The target was a bacterial N-(5'-phosphoribosyl)anthranilate isomerase: MTKVKICGLRTLEDVAAANVCLPDYIGFVFAEKSKRKIDRATAAQLKGKLSEEIQAVGVFVNQSIQDIVDLCNQNVIDVIQLHGEEDERFIQQLKERLPNPIIKAIPVGKTIFKQSEKADFLLFDTATVERGGSGKTFDWKLLSNEQEKPYFLAGGLTTENVTQAVSTLHPYCVDVSSGVETAGKKDQEKMKRFVKLVQEATK

The starting nanobody, numbered sequentially along its chain, was: QVQLQESGGGLVQPGGSLRLSCAASGDISRLNVMGWYRQSPGKQRELVATILDTGTTRHVYSVKGRFTISRENAKNAWYLQMNSLKPEDTGVYYCHAKKFGSGQSWGQGTQVTVSS

In silico complex, binder last:
Amino acid sequence: MTKVKICGLRTLEDVAAANVCLPDYIGFVFAEKSKRKIDRATAAQLKGKLSEEIQAVGVFVNQSIQDIVDLCNQNVIDVIQLHGEEDERFIQQLKERLPNPIIKAIPVGKTIFKQSEKADFLLFDTATVERGGSGKTFDWKLLSNEQEKPYFLAGGLTTENVTQAVSTLHPYCVDVSSGVETAGKKDQEKMKRFVKLVQEATK
Amino acid sequence: QVQLQESGGGLVQPGGSLRLSCAASGDISRLNVMGWYRQSPGKQRELVATILDTGTTRHVYSVKGRFTISRENAKNAWYLQMNSLKPEDTGVYYCHAKKFGSGQSWGQGTQVTVSS
């Protein structure tokens, strides 16, 4: 059964919407250059209001290992998503200190060059200079038959295309950010529809 | 909260083997993380091995190749097989479980002593 991640939550209103639609995961973005960035204090407050049924993913771009360890130990996040240039050594150092699952984002352009052996999950996202969140899809045929490691499918997902993505690829999880927003804010009705479409496509 | 109980500790000579068991009071298929920590005298508790709900196993560098974590969902238990034991492995071993979004649980600990 394909799971749902809704990324880029920033406000109590976003958390309230997530608590209504109950995705499997939500994302808090800590990357400095993201328009969806939140700080640690805000993430801690939001985590305190989040349903116990939902796992919080921390999204990082080249963050220090100690910062990530602190957020995990303070239970601000449950899952680590590395969306920068973090190599296998970085991932191993985290695994020596933390039991938390690690997602490594893999940009997809015309091809998929490098994947991670040490991450617990991969996340395939459309390659851009902005490192995800562009709203465009990549050619899903690049994933068609050889993915042994469970993966998150990201990049340009919307209520218009997610049913086909799930039916074609059967990913472990689908990851959406802008595709459930209206005017740059999380839209509860789009979130509910997205979650429902994934559930229906998985049956 | 799941209640956890370790067993299988004891005294062993260097190069020997032990198998630790963690019995859980509830359904472990609902847990996200199951693991083992150890605490050597005078040191902080440290991670030893982890098994995730996906079945993925991890071992810290100091025990890789010597220790193996496994689980048995039908018995609500997980295990640490410890081979080629060294005096440095001496300590109290704790099983650990966590369900994300909720709390975590610890066993009371079982002593492992590797005599030099």
């Amino acid at each position: 059964m394909t799971k749902v991640k809704i990324c880029g939550l920033r406000t109590l209103e976003d958390v309230a919407a997530a608590n209504v639609c109950l995705p499997d995961y939500i994302g808090f973005v800590f990357a400095e250059k993201s328009k969806r960035k939140i700080d640690r204090a805000t993430a801690a407050q939001l985590k305190g209001k989040l349903s116990e049924e939902i796992q919080a993913v921390g999204v990082f771009v080249n963050q220090s290992i100690q910062d990530i360890v602190d957020l995990c130990n303070q239970n601000v996040i449950d899952v680590i998503q590395l969306h920068g240039e973090e190599d296998e050594r970085f991932i191993q150092q985290l695994k020596e200190r933390l039991p938390n699952p690690i997602i490594k984002a893999i940009p997809v352009g015309k091809t998929i060059f490098k994947q991670s052996e040490k991450a617990d999950f991969l996340l395939f996202d459309t390659a851009t200079v902005e490192r995800g969140g562009s709203g465009k899809t990549f050619d899903w045929k690049l994933l068609s038959n050889e993915q042994e490691k469970p993966y998150f499918l990201a990049g340009g997902l919307t209520t218009e295309n997610v049913t086909q993505a799930v039916s074609t690829l059967h990913p472990y999880c689908v990851d959406v950010s802008s595709g459930v927003e209206t005017a740059g804010k999380k839209d509860q009705e789009k979130m509910k529809r997205f979650v429902k479409l994934v559930q229906e496509a998985t049956k | 909260q799941v209640q956890l109980q370790e067993s299988g500790g004891g005294l062993v000579q260097p190069g020997g083997s032990l198998r630790l068991s963690c019995a859980a009071s509830g359904d472990i298929s609902r847990l996200n993380v199951m693991g083992w920590y150890r605490q050597s005298p005078g040191k902080q508790r440290e991670l030893v091995a982890t098994i995730l709900d996906t079945g993925t196993t991890r071992h810290v560098y100091s025990v890789k190749g010597r220790f193996t974590i496994s689980r048995e969902n039908a018995k609500n238990a997980w295990y640490l097989q410890m081979n080629s034991l060294k005096p440095e492995d001496t300590g109290v071993y704790y099983c650990h479980a966590k369900k994300f979004g909720s709390g975590q649980s610890w066993g009371q600990g079982t002593q492992v002593t590797v005599s030099s």

All structures and binding outcomes here were computed, and none was measured in an experiment.

## Design 1: positions 100 and 102

With histidine in place of Phe100 and methionine in place of Ser102, both in the binder's CDR3, predicted binding was preserved. Phe100 had rested against target Gln55, Asp78 and Pro101. Histidine kept Gln55 and hydrogen-bonded to the target's Glu53 backbone, while methionine leaned on target Glu52, which serine had only grazed. Gains and losses may have cancelled, and neither change was kept.

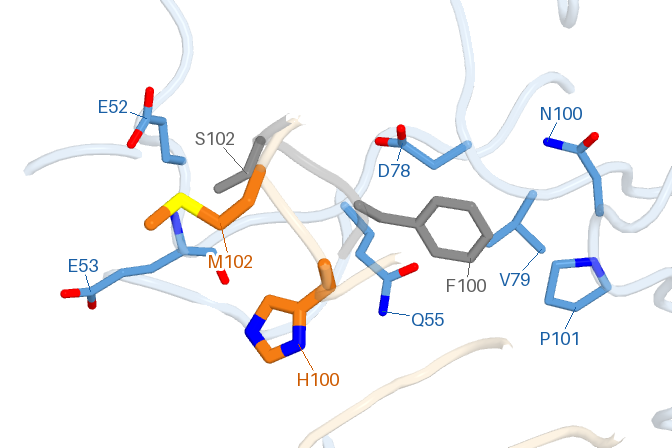
Histidine 100 and methionine 102 with target Glu52, Glu53 and Gln55; old side chains are gray, new ones orange and target residues blue. In every panel, a dashed line is a polar contact in that particular model; only those that persist from model to model count as bonds in the text.

## Design 2: position 52

The variant with asparagine in place of CDR2 Leu52 was predicted to bind far worse than the parent sequence. Leucine had lain against target Pro101 and Asp120. The variant could not be placed reliably, but a shorter, polar side chain would probably cover the proline ring poorly.

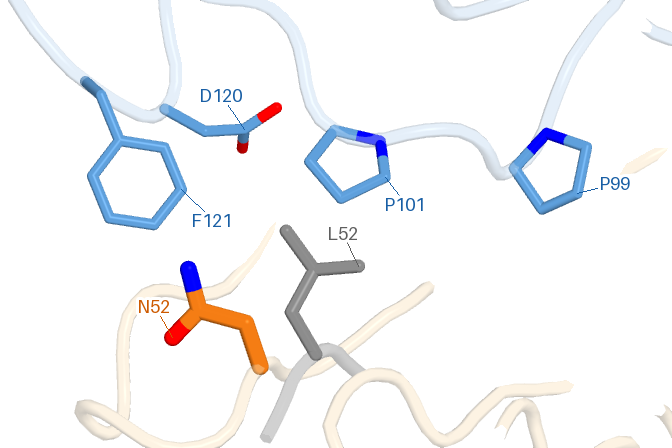
Asparagine in place of Leu52, with target Pro101 and Asp120.

## Design 3: positions 58 and 100

Glutamine in place of CDR2 Arg58, together with isoleucine in place of Phe100, was highly unfavorable in the prediction. Arg58 had formed a salt bridge with target Asp120 and hydrogen bonds to the backbone of target Leu98, Pro99 and Asn100. Neutral glutamine could hardly reproduce that network, although no dependable complex emerged and isoleucine may have contributed.

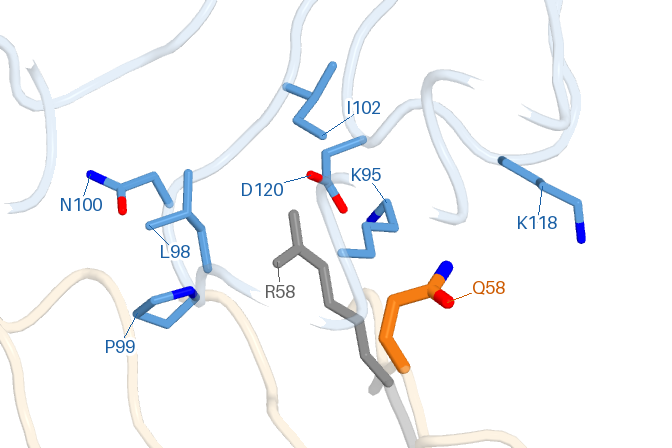
Glutamine in place of Arg58, with target Leu98, Pro99, Asn100 and Asp120.

## Design 4: position 52

Modelling placed valine in place of Leu52 far below the parent sequence. Its position on the target was uncertain. Valine is nonpolar but shorter than leucine, so this result and the asparagine one suggested that reaching target Pro101 and Asp120 required leucine's length and shape.

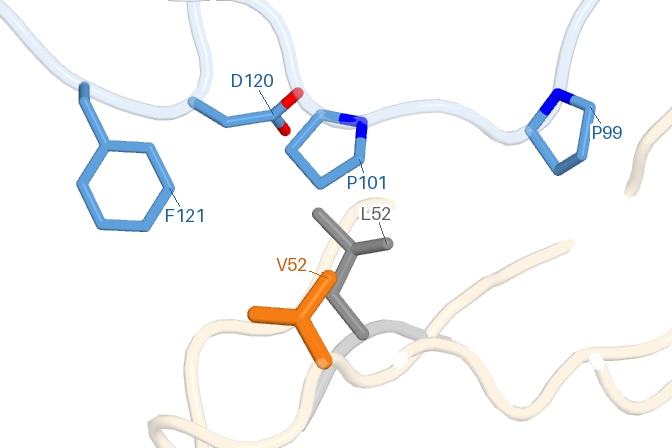
Valine in place of Leu52, with target Pro101 and Asp120.

## Design 5: position 102

Predicted binding was impaired with glycine in place of Ser102. Serine had only brushed target Glu52, and the variant had no trustworthy placement, so the contacts did not explain the drop. The starting nanobody remained the parent sequence.

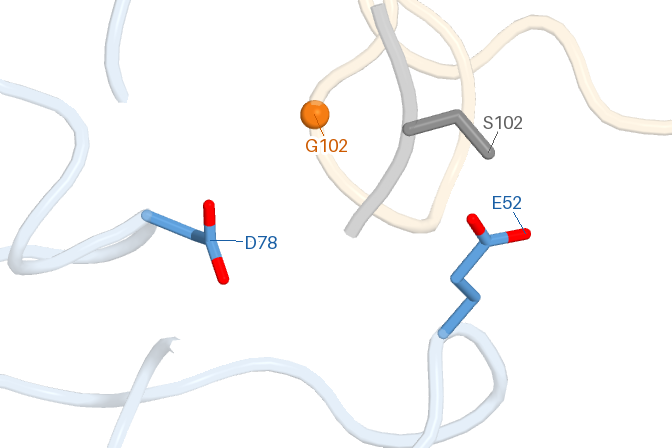
Glycine in place of Ser102, laid onto the earlier design's pose, with target Glu52 and Asp78.

## Design 6: positions 56 and 100

With isoleucine in place of CDR2 Thr56 and lysine in place of Phe100, the nanobody was a better predicted binder than the parent sequence. Isoleucine settled against target Asp120, which threonine had scarcely reached. Lysine retained only Gln55 of phenylalanine's partners, but its charge may have suited the acidic surroundings. Binder Arg30 also gained a salt bridge with target Glu53, and binder Arg58 a contact with target Pro99. Both changes were carried forward, their shares unresolved.

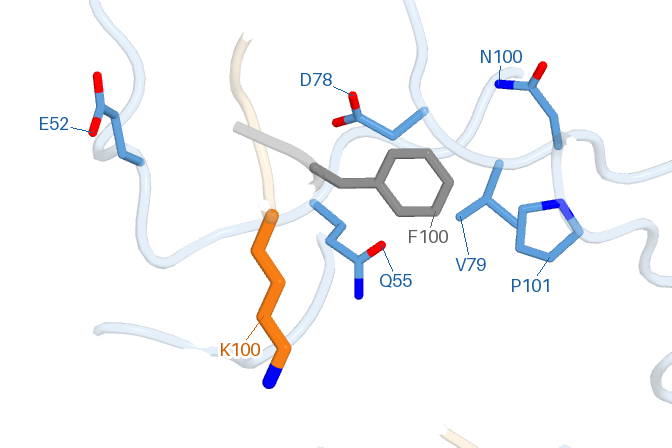
Lysine in place of Phe100, with target Glu52, Gln55 and Asp78.

## Design 7: positions 30 and 100

Serine in place of CDR1 Arg30, with phenylalanine in place of Lys100, was computed to be unfavorable. Phenylalanine regained its old contacts, but serine lost the salt bridge to target Glu53. Binder Asn32 also lost its hydrogen bond to target Gln55, and framework Leu47 its contact with target Pro99. Removing positive charges beside an acidic loop was a plausible cause.

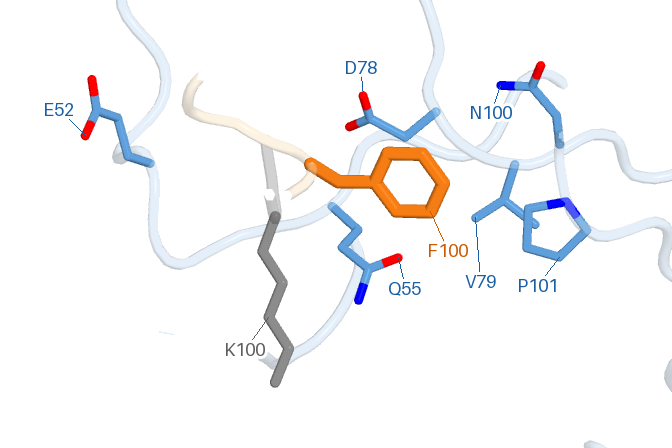
Phenylalanine in place of Lys100, with target Gln55, Asp78 and Pro101.

## Design 8: position 102

Glycine in place of Ser102, now alongside Ile56 and Lys100, came out above the parent sequence in predicted binding. Serine had by then been resting on target Glu52, whereas glycine lay lightly near target Asn75 and Asp78. These faint contacts explained little, though flexibility may have helped the altered CDR3 settle. The change was kept, and its contrast with design 5 showed that the surrounding sequence mattered.

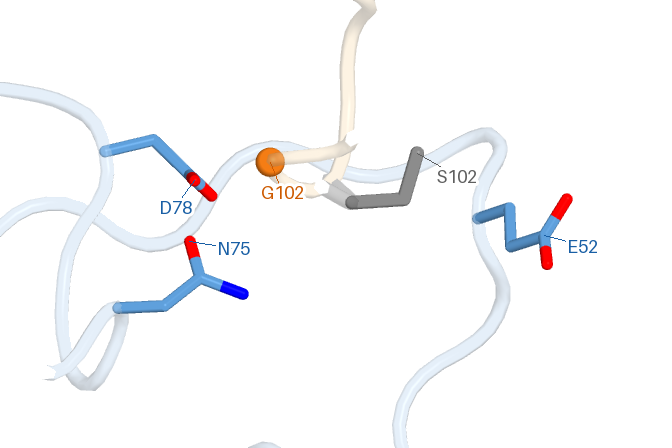
Glycine in place of Ser102, with target Glu52, Asn75 and Asp78.

## Design 9: position 56

Modelled binding was preserved with methionine in place of Ile56. Both lay against target Asp120, suggesting that either nonpolar shape could serve. Isoleucine stayed.

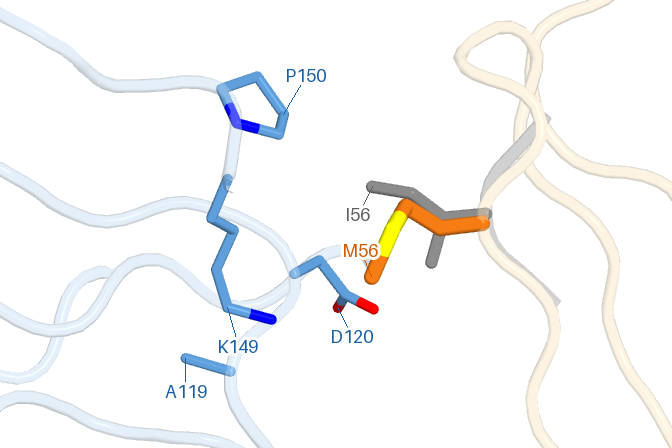
Methionine in place of Ile56, with target Asp120 and Pro150.

## Design 10: positions 54 and 101

The variant with glutamine in place of CDR2 Thr54 and aspartate in place of CDR3 Gly101 was predicted to bind far worse than the parent sequence. Threonine had sat against target Phe121 and Tyr172, and glycine close to target Lys47, Glu52 and Asp78. With no reliable complex, charge repulsion from aspartate and a poor fit of glutamine against the rings both remained possible.

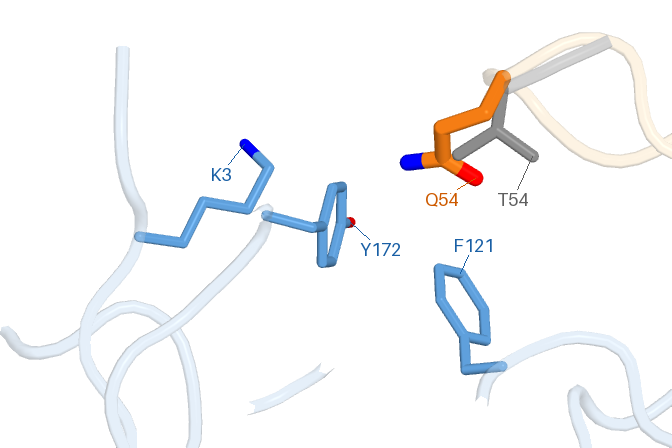
Glutamine in place of Thr54, laid onto the earlier design's pose, with target Phe121 and Tyr172.

## Design 11: positions 58 and 101

Lysine in place of Arg58, with serine in place of Gly101, was strongly unfavorable in the model. No convincing arrangement was found. Lysine kept the charge but lacked arginine's broad hydrogen-bonding group for gripping the target's Leu98 to Asn100 backbone. Serine might equally have disturbed a backbone shape favored by glycine.

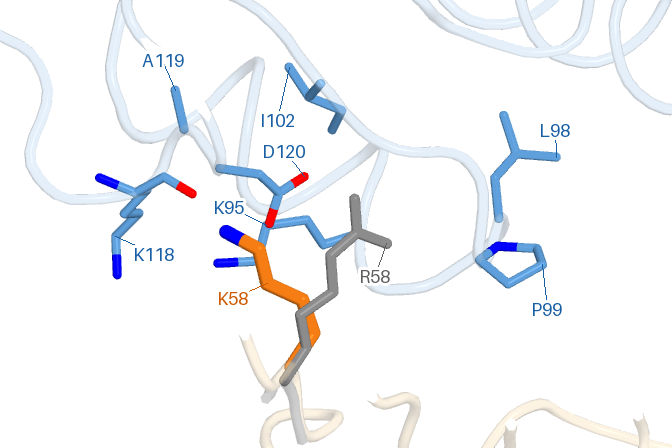
Lysine in place of Arg58, laid onto the earlier design's pose, with target Leu98, Pro99 and Asp120.

## Design 12: positions 31 and 54

The prediction put isoleucine in place of CDR1 Leu31, combined with valine in place of Thr54, above the parent sequence. Neither residue at 31 touched the target consistently. Valine met target Phe121 and Tyr172 as threonine had, but offered a methyl instead of a hydroxyl, which probably suited the aromatic rings. An indirect effect of isoleucine could not be excluded, and both changes were carried forward.

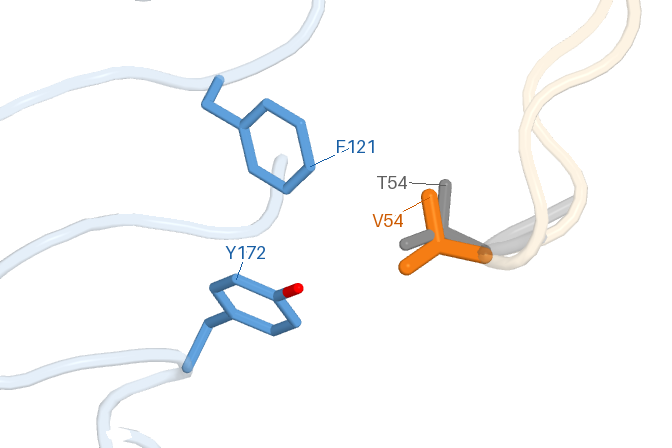
Valine in place of Thr54, with target Phe121 and Tyr172.

## Design 13: positions 58 and 101

With glutamate in place of Arg58 and arginine in place of Gly101, predicted binding was preserved. Glutamate gave up arginine's network and sat near the like-charged target Asp120, but formed a salt bridge with target Lys95. Glycine's backbone had hydrogen-bonded to target Lys47. The new arginine bonded to the backbone of target Lys47, Leu50, Ser51 and Ile54 and paired with target Asp78. It may have offset the loss at 58, but neither change was tested alone or kept.

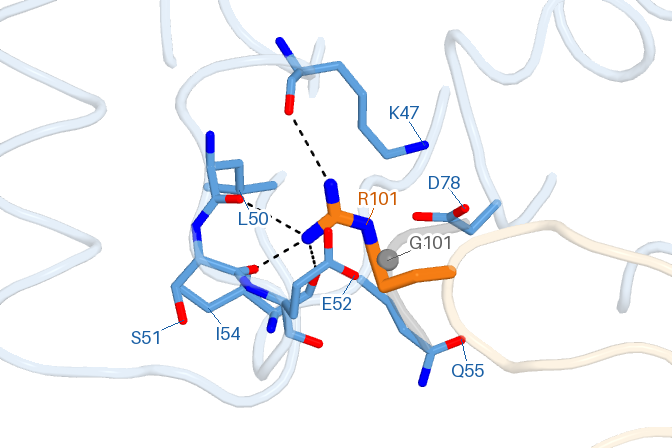
Arginine in place of Gly101, with target Lys47, Leu50, Ser51, Ile54 and Asp78.

## Design 14: positions 32 and 101

With glycine in place of CDR1 Asn32 and glutamate in place of Gly101, the nanobody was a far worse predicted binder than the parent sequence. The modelled complex was unreliable. Glycine could not supply asparagine's side-chain hydrogen bond to target Gln55, and glutamate probably brought negative charge near target Glu52 and Asp78. Either could have been responsible.

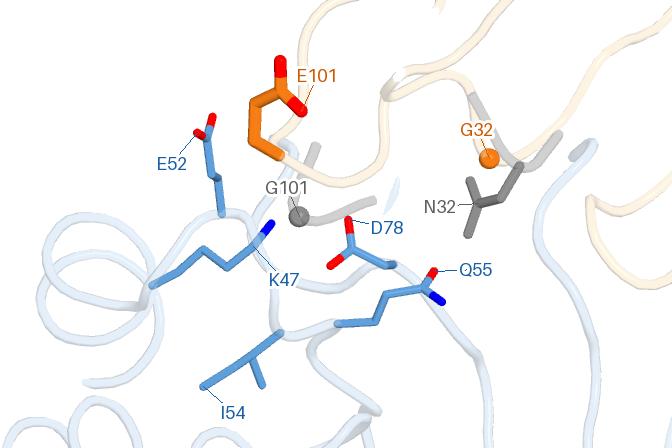
Glutamate in place of Gly101 and glycine in place of Asn32, with target Glu52, Gln55 and Asp78.

## Design 15: positions 30 and 102

Serine in place of both Arg30 and Gly102 was predicted to be unfavorable. Arginine's salt bridges with target Glu52 and Glu53 disappeared. The backbone hydrogen bond from binder position 102 to target Asp78 also went, leaving serine just within reach of target Asn75. Both losses probably mattered, in keeping with designs 7 and 8.

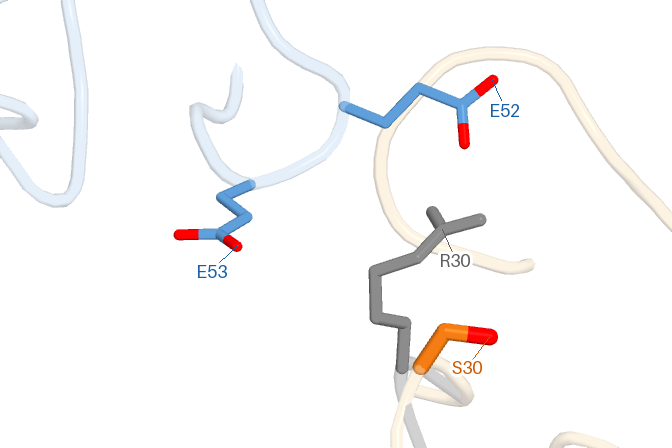
Serine in place of Arg30, with target Glu52 and Glu53.

## Design 16: positions 33 and 101

Tyrosine in place of CDR1 Val33, with proline in place of Gly101, fell far below the parent sequence in computed binding. Tyrosine kept valine's contacts with target Pro99 and Pro101 and added target Asn100. Proline, which lacks a backbone NH, touched target Glu52 but lost the hydrogen bond to target Lys47. Binder Lys100 left target Gln55, and binder Gly102 lost its bond to target Asp78. A new hydrogen bond from binder Lys98 to target Asn75 did not compensate. The pattern suggested a distorted CDR3, though tyrosine's bulk may have contributed.

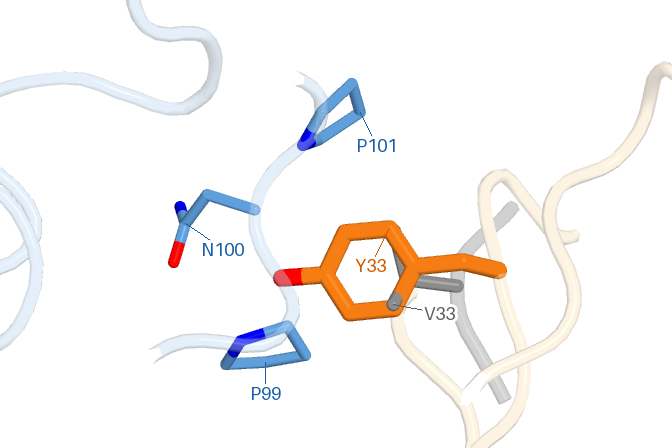
Tyrosine in place of Val33, with target Pro99, Asn100 and Pro101.

## What the predictions favored

Design 12 was the best overall, carrying Ile31, Val54, Ile56, Lys100 and Gly102. Its interface was modelled with confidence, and it was predicted to bind far better than the starting nanobody.

Its sequence was: QVQLQESGGGLVQPGGSLRLSCAASGDISRINVMGWYRQSPGKQRELVATILDVGITRHVYSVKGRFTISRENAKNAWYLQMNSLKPEDTGVYYCHAKKKGGGQSWGQGTQVTVSS

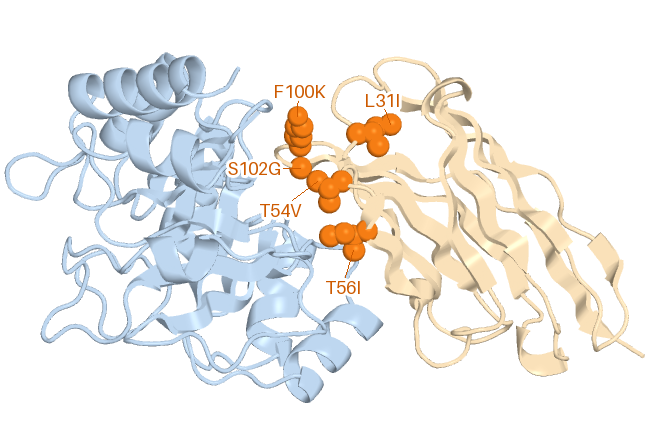
The final complex, with the target pale blue, the binder pale orange and side chains that differ from the start as orange spheres.

The predictions favored nonpolar binder residues over the target's Leu98 to Pro101 loop and neighboring surface: Val33 and Leu52 at the prolines, Val54 at the aromatic pair, and isoleucine or methionine at 56 beside Asp120. Binder Arg58 tied that loop's backbone to target Asp120, with support nearby from binder Leu47, Thr50, Val60 and Tyr61.

Around the target's acidic Glu52, Glu53 and Asp78, the predictions favored positive charge from binder Arg30 and Lys100, a hydrogen bond from binder Asn32 to target Gln55, and glycines at 101 and 102 whose backbones could approach closely. Glycine at 102 helped only once Ile56 and Lys100 were present.

The clearest thing to avoid was shortening Leu52. Evidence from paired changes also argued against removing Arg30, placing an acid, serine or proline at 101, or replacing Arg58, whose loss was tolerated only as glutamate alongside arginine at 101.